The starting design is a 78-residue helical minibinder that sits against an NADPH-dependent FMN reductase from Myxococcota.

Target sequence: MKHVIAISGSVRAVSSTTALLRAVAHVARDHDVRVTFYDGMRELPWFDPDVADDDASDAVKQMRATLRDCDAVLFSTPEYAHGVPGVLKNALDWLVGSGELYAKRVAVLNASNRAKLAHESLVESLTVMGATIVVDAAMTVPLAGKALDADALARDADVAPVLERVVSALRG

Starting binder sequence: GRFRARVRSPEMREFYRDLLAAILAGRPGNPDVREVVLELFAEDSPEARQFRRDFREFVQIYLAGDKEELRRIEAEFE

The two are predicted to dock like this:
């Protein structure tokens, strides 16, 4: 069984970004894929390039171990001020030099036409960090006006085909 | 493996050149570089730690769009 770590750039209680990832997790259950959310971004210290790997906080070490041990990572992000949210960028900064994402299979989904700049920026960052971007899963699926319940999204005519493709791509 | 046997050689310079090309082409899984890179990320040696610092600097320069500096870095490994 493949283990996928989902990372939402949104820390809000209600978010189309997070809802899209939950919908993928819902569909994944039927395809022998386990999706677990990483929810520790808010606990990370601000990135400091002078901190050696052995001296990194427990929160950073836990994130690194979680991503090292998974088969694939699934990202989605809202757009704040034409970029990725600071909390997500901070997490990525801790991962560049430690290599957990190098050659890692990653998928990047976007829940909003209003977040395309952040989406493109995230894809570019992951690419330069050496991640293997799963082409079939790197896309925009607008959720504006849709019920955000995972079961409803799994049945939505526009969203369901994307969820199935994403799960298939993550499974490999 | 084989790369470790050639670490202090012209092969190391070729490796860095091939790695930069693979990342810029979006194909970090290229078999010629992938195994060595993963080993360098996992290893605790002075050489591996220097590689990780160089890799982070490269990523920062790339994302900043500094084409002159990228060209200079590429030349260092030719």
């Amino acid at each position: 069984m493949k283990h996928v770590i989902a990372i939402s750039g949104s820390v809000r209680a209600v978010s189309s970004t997070t809802a899209l990832l939950r919908a993928v997790a819902h569909v994944a259950r039927d395809h022998d894929v386990r999706v677990t959310f990483y929810d520790g971004m808010r606990e990370l210290p601000w990135f400091d390039p002078d901190v050696a790997d052995d001296d990194a906080s427990d929160a950073v070490k836990q994130m690194r171990a979680t991503l090292r041990d998974c088969d694939a990572v699934l990202f989605s992000t809202p757009e704040y001020a034409h970029g990725v949210p600071g909390v997500l960028k901070n997490a990525l900064d801790w991962l560049v030099g430690s290599g957990e994402l190098y050659a890692k299979r990653v998928a990047v989904l976007n829940a909003s036409n209003r977040a395309k700049l952040a989406h493109e920026s995230l894809v570019e960052s992951l690419t330069v960090m050496g991640a293997t971007i799963v082409v079939d899963a790197a896309m925009t699926v607008p959720l504006a006006g849709k019920a955000l319940d995972a079961d409803a999204l799994a049945r939505d005519a526009d969203v369901a085909p994307v969820l199935e493709r994403v799960v298939s791509a993550l499974r490999g | 493996g084989r790369f470790r046997a050639r670490v202090r050689s012209p092969e190391m310079r070729e490796f860095y050149r091939d790695l930069l090309a693979a990342i810029l082409a979006g194909r970090p899984g290229n078999p010629d570089v992938r195994e060595v890179v993963l080993e360098l990320f996992a290893e605790d040696s002075p050489e591996a730690r220097q590689f990780r610092r160089d890799f982070r600097e490269f990523v920062q320069i790339y994302l900043a769009g500094d084409k002159e500096e990228l060209r200079r870095i590429e030349a260092e490994f030719e």

Binder helices 2 and 3 and the loop between them gather around target Tyr102. Helix 4 covers target Val96, Val128 and Met129, and its Arg52 forms a salt bridge with target Asp53. Every structure and outcome here is computed, not measured. Each step changes the parent, the best binder so far.

The first step, Val37Ala, trims a helix 3 side chain resting on target Tyr102. Predicted target engagement improves, and the variant becomes the parent. Alanine still meets Tyr102, while binder Ile23 gains target Gly130 and binder Phe55 loses Tyr102. The smaller residue may let the helix settle more comfortably.

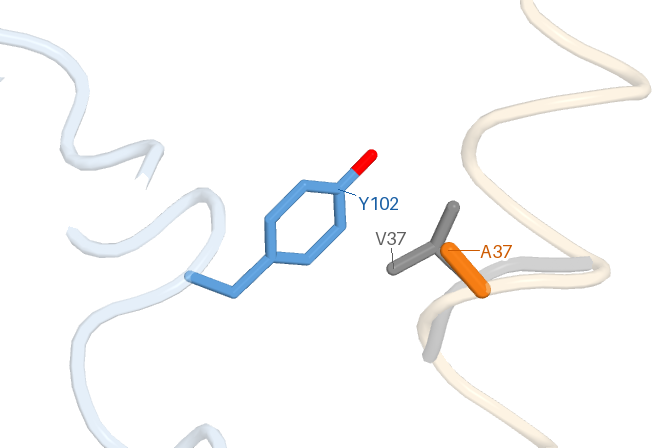
Val37Ala beside target Tyr102, with the old side chain gray, the new one orange and the target blue. Dashes in these pictures mark polar contacts in a single prediction; only those that persist from model to model count as bonds in the text.

Arg56Glu reverses a charge on helix 4, where arginine lies against target Phe47, Val96 and Gly97 and hydrogen-bonds to the Asp93 backbone. The parent is predicted to remain by far the better binder. The variant cannot be placed reliably, plausibly because glutamate lacks arginine's reach and hydrogen-bond donors.

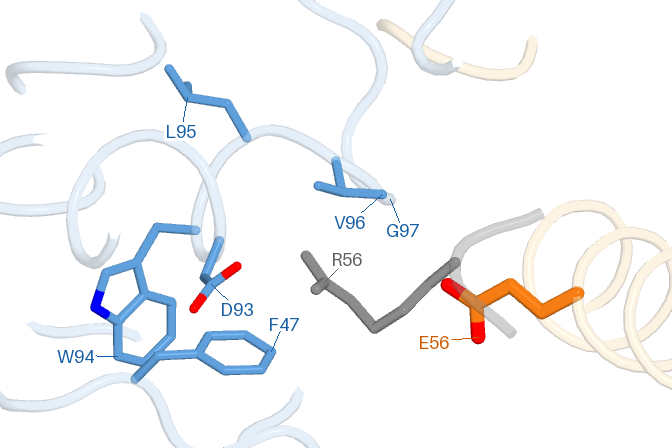
Arg56Glu overlaid on the parent's pose, with target Phe47 and Asp93 through Gly97.

Gln60Ile replaces a helix 4 residue that only grazes target Phe47. The modelled interface becomes weaker, and the parent stays. No dependable pose emerges, and so faint an original contact does little to explain the loss.

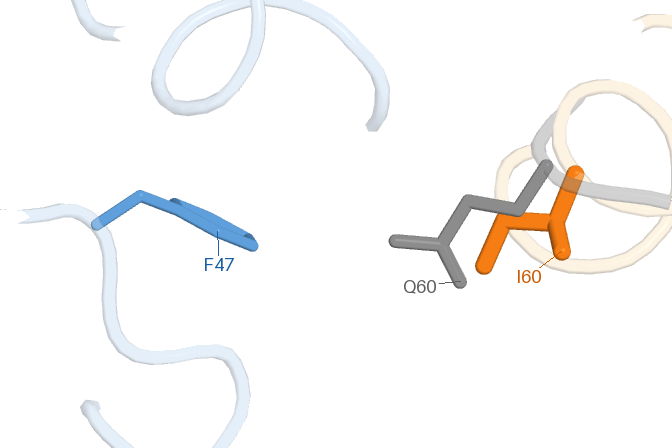
Gln60Ile beside target Phe47.

Ala37Leu enlarges the side chain facing target Tyr102. With leucine present, the predicted hold loosens greatly. The binder finds no clear placement, suggesting too little room here for a bulky residue.

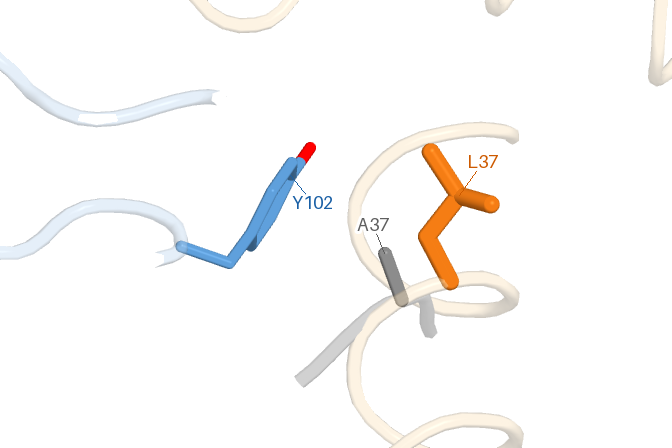
Ala37Leu beside target Tyr102.

Arg56Glu+Tyr62Lys pairs the charge reversal near target Phe47 with replacement of a helix 4 ring lying on target Glu124 and Val128. The pair is expected to lower affinity sharply. No trustworthy pose results, and since Arg56Glu alone does similar harm, the lysine's share is unknown.

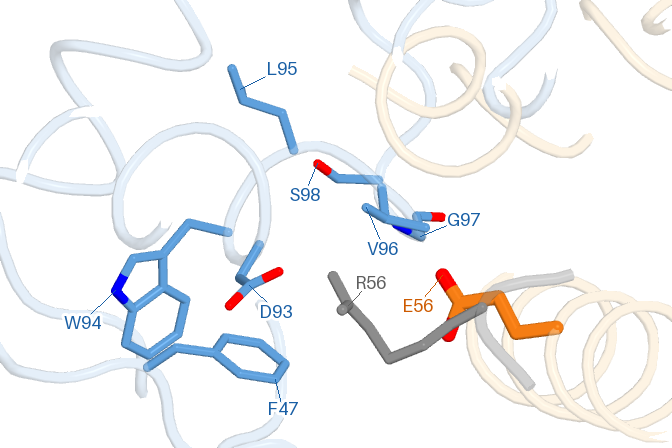
Arg56Glu from the pair, overlaid on the parent's pose, with target Phe47 and Asp93 through Ser98.

Arg56Val puts a short hydrophobic residue where arginine spans target Phe47, Val96 and Gly97. It leaves the predicted hold far looser, with no settled pose. Because valine is neutral, the trouble at this position probably lies in losing arginine's long, polar-tipped side chain, beyond any cost of adding negative charge.

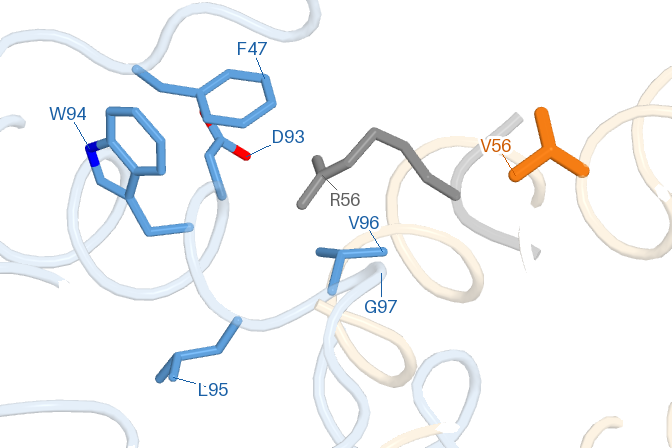
Arg56Val overlaid on the parent's pose, with target Phe47 and Asp93 through Gly97.

Ile23Tyr+Phe41Ile alters helix 2, where isoleucine touches target Tyr102, Val128 and Gly130, and helix 3, where phenylalanine covers target Ser98, Gly99 and Tyr102. Computed engagement falls steeply, and the placement is uncertain. Crowding by tyrosine, loss of the phenylalanine ring, or both could be responsible.

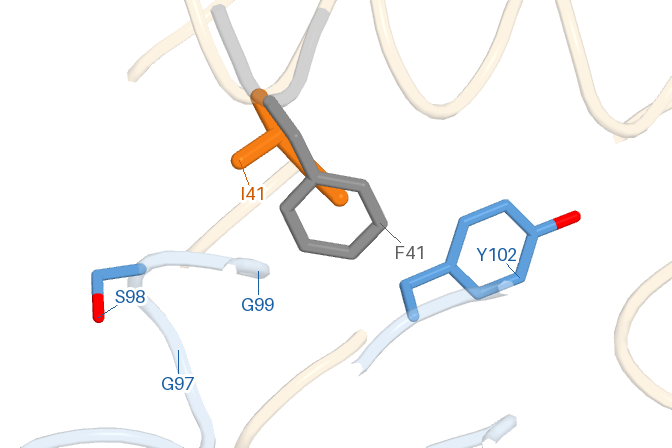
Phe41Ile from the pair, overlaid on the parent's pose, with target Gly97, Ser98, Gly99 and Tyr102.

Arg27Asn changes a loop residue with no lasting target contact. The variant is predicted to outperform the parent by a wide margin and replaces it. Asparagine makes no steady contact either, but binder Pro28 gains target Val128 and recovers its starting contacts with Gly130 and, through a backbone hydrogen bond, Tyr102. Binder Leu19 and Ile23 lose contacts, so the benefit may come indirectly from a repositioned loop.

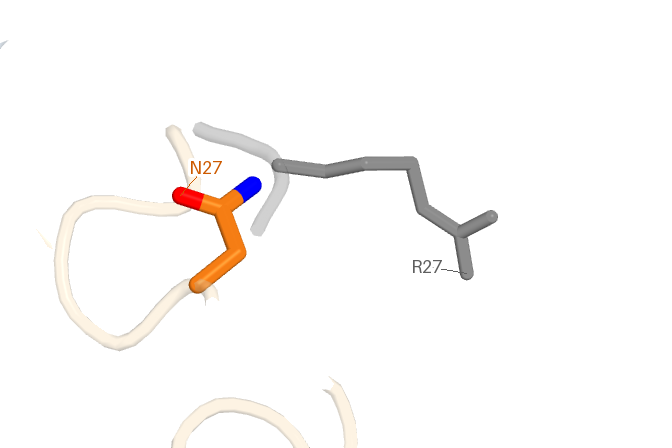
Arg27Asn with the old binder overlaid on the new pose and no target residue near enough to draw.

Pro28Asp removes the loop proline, which now touches target Thr127, Val128 and Gly130 besides bonding to Tyr102. The modelled interface becomes neither clearly stronger nor weaker, so the parent stays. Aspartate keeps none of these contacts steadily, which suggests they are dispensable or somehow offset.

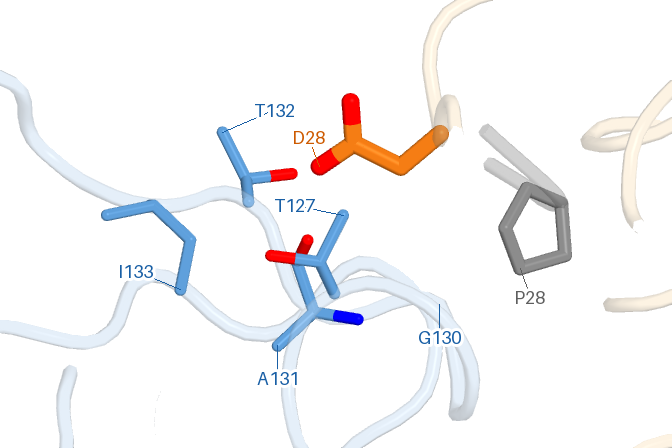
Pro28Asp with the old binder overlaid on the new pose, near target Thr127 and Gly130 through Ile133.

Pro28Asp+Phe55Asn repeats that loop change and replaces a helix 4 ring lodged against target Tyr102 and Met129. With both present, the predicted hold loosens drastically, and no reliable pose remains. Since Pro28Asp alone is tolerated, the likely cause is small, polar asparagine failing to cover a hydrophobic patch.

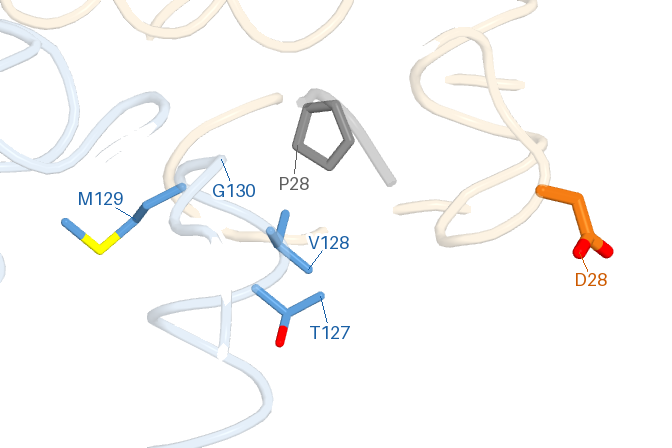
Pro28Asp from the pair, overlaid on the parent's pose, with target Thr127 through Gly130.

Tyr62Lys, now alone, exchanges the ring on target Val128 for a flexible, charged chain. It is expected to lower affinity greatly. The model offers no firm placement; a broad ring probably shields the valine better, and nearby target Glu124 apparently does not compensate by attracting lysine.

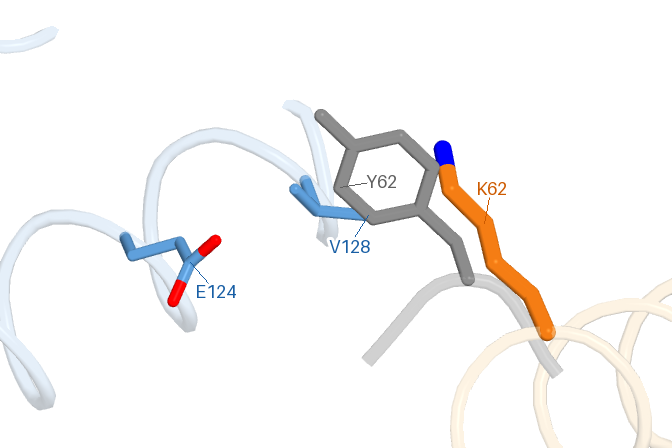
Tyr62Lys overlaid on the parent's pose, with target Glu124 and Val128.

Phe41Leu swaps the ring over target Ser98, Gly99 and Tyr102 for a smaller hydrophobic group. It leaves the computed hold looser than the parent's. Leucine keeps Gly99 and Tyr102 but misses Ser98, suggesting that it covers too little surface.

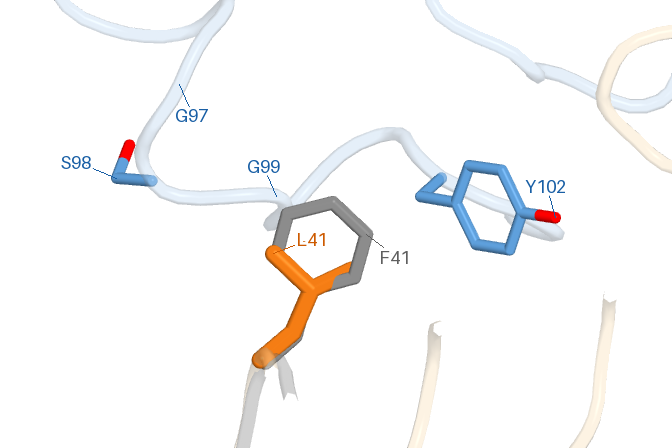
Phe41Leu with target Gly97, Ser98, Gly99 and Tyr102.

Gly29Ser+Ile61Leu changes a loop glycine that brushes target Tyr102 and Gly130, and a helix 4 residue without steady target contact. Predicted engagement improves, and both changes carry forward. Serine lies against target Tyr102, Ala103 and Gly130 and hydrogen-bonds to the Gly130 backbone, while binder Leu38 loses Ala103. Binder Leu61 stays off the target, making serine the likelier contributor, though neither change is tested alone.

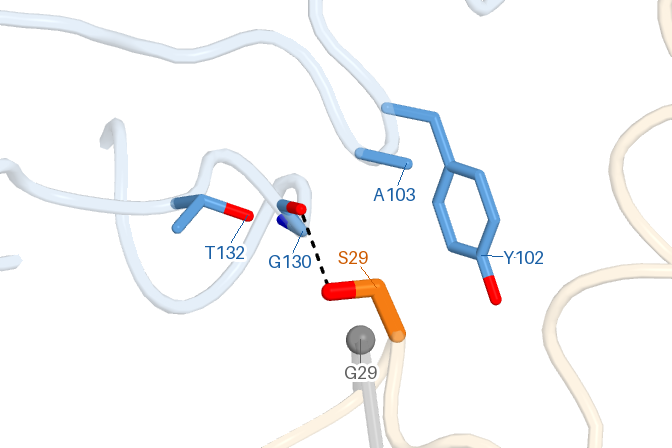
Gly29Ser from the pair, with target Tyr102, Ala103, Gly130 and Thr132.

Ala37Val restores the original residue where alanine meets target Tyr102. The parent is predicted to remain the better binder. Valine still touches Tyr102, but binder Ser29 loses target Ala103 and binder Phe55 loses target Met129. As with leucine, extra bulk here seems to disturb the surrounding fit.

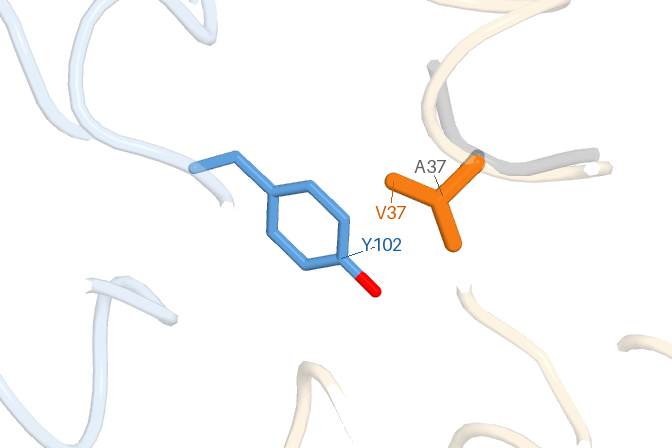
Ala37Val beside target Tyr102.

Pro28Ala replaces the proline that bonds to target Tyr102 and touches Thr127, Val128 and Gly130. The modelled interface becomes stronger, making this the parent. Alanine keeps the Tyr102 bond and adds a backbone-to-backbone hydrogen bond with Val128. Binder Asn27 gains target Thr127 and binder Phe55 gains target Val96, although binder Ser29 loses its hydrogen bond and its contact with target Ala103. Freeing the backbone NH that proline lacks may help, but aspartate also has one and brings no gain, so a small, neutral side chain probably matters too.

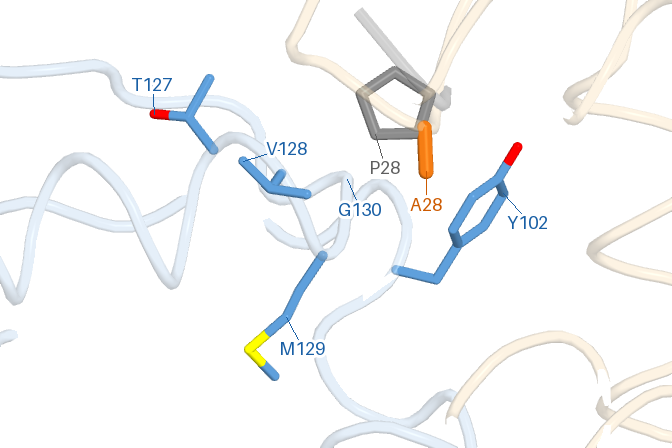
Pro28Ala with target Tyr102 and Thr127 through Gly130.

Phe41Met puts a flexible chain in place of the ring covering target Ser98, Gly99 and Tyr102. With methionine present, the predicted hold loosens. Like leucine, it retains Gly99 and Tyr102 but loses Ser98, again pointing to the value of a flat, wide ring.

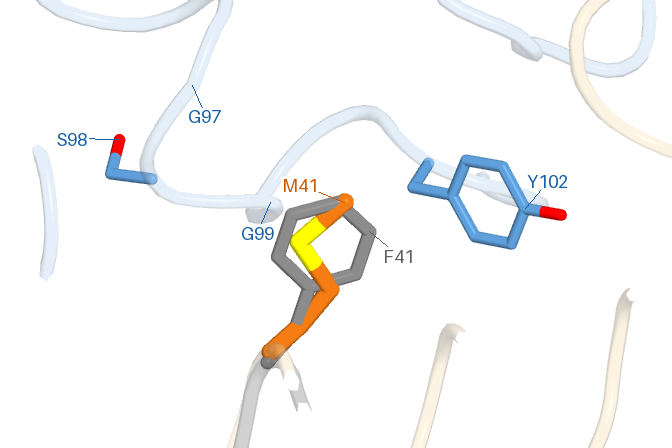
Phe41Met with target Gly97, Ser98, Gly99 and Tyr102.

Ala28Leu+Phe41Ile enlarges the loop residue bonded to target Tyr102 and Val128 and removes that same ring. The pair is expected to lower affinity sharply. Leucine trades both hydrogen bonds for contact with target Val128 and Gly130, isoleucine misses target Ser98, and binder Asn27 and Ser29 lose contacts. Both changes may hurt, but their shares cannot be separated.

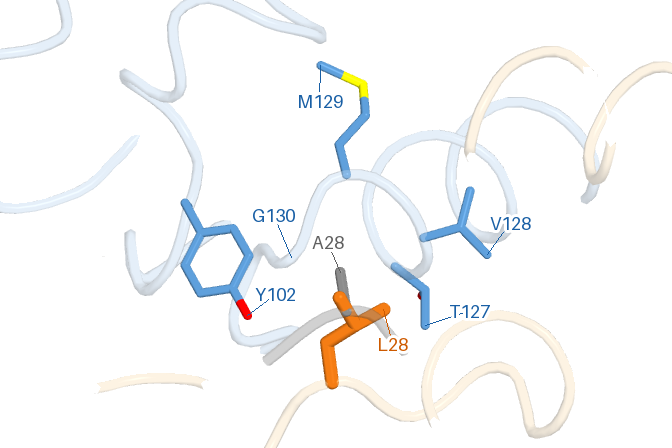
Ala28Leu from the pair, with target Tyr102 and Thr127 through Gly130.

Phe55Arg introduces a charge where phenylalanine nestles among target Val96, Tyr102 and Met129. It leaves the predicted hold far looser. Arginine touches Tyr102 and hydrogen-bonds to the Val96 and Met129 backbones, while binder Ala28 loses its bond to target Val128. The new bonds probably cannot repay the cost of burying a charge and giving up hydrophobic packing.

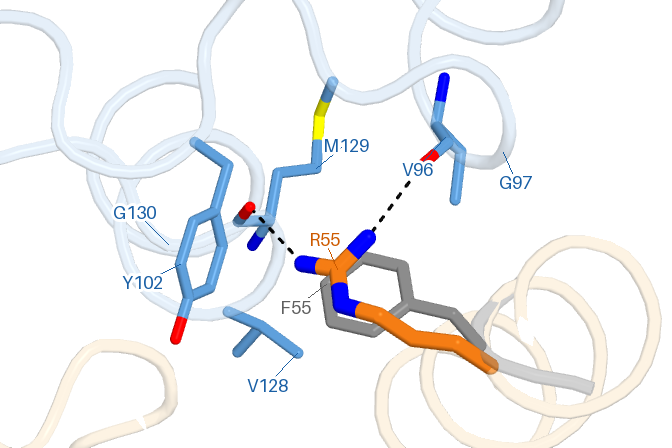
Phe55Arg with target Val96, Gly97, Tyr102 and Val128 through Gly130.

The best design in the series carries Arg27Asn+Pro28Ala+Gly29Ser+Val37Ala+Ile61Leu. Its interface is modelled with confidence, and it is predicted to bind far better than the start.

Final binder sequence: GRFRARVRSPEMREFYRDLLAAILAGNASNPDVREVALELFAEDSPEARQFRRDFREFVQLYLAGDKEELRRIEAEFE

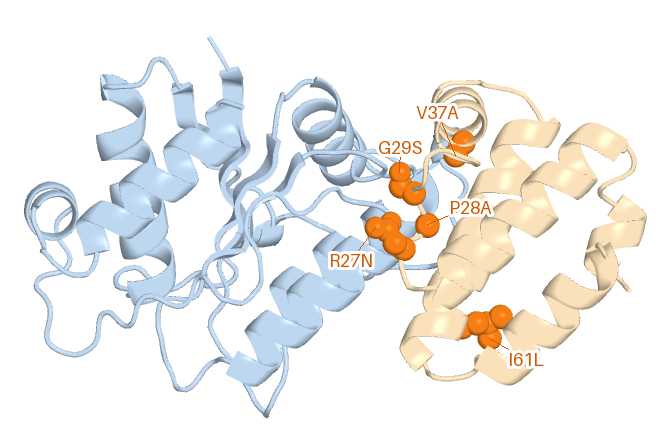
The final complex, with the target pale blue, the binder pale orange and side chains that differ from the start as orange spheres.

Against this target, the predictions favor aromatic cover at three binder positions: Phe41 over target Ser98, Gly99 and Tyr102, Phe55 among target Val96, Tyr102 and Met129, and Tyr62 on target Val128. They also favor the long Arg56 beside target Phe47 and Val96, and glutamine over isoleucine at binder position 60. Binder Val59, Leu63 and the Arg52 salt bridge add to the modelled interface, though no step tests them.

Elsewhere around target Tyr102 and Thr127 through Gly130, the predictions favor small binder residues: alanine at 37 and a loop of Asn27, Ala28 and Ser29 that allows backbone hydrogen bonds, with the serine supported only alongside Leu61. They disfavor bulk at 37, aliphatic substitutes at 41, polar or charged residues at 55, shorter side chains at 56 and lysine at 62.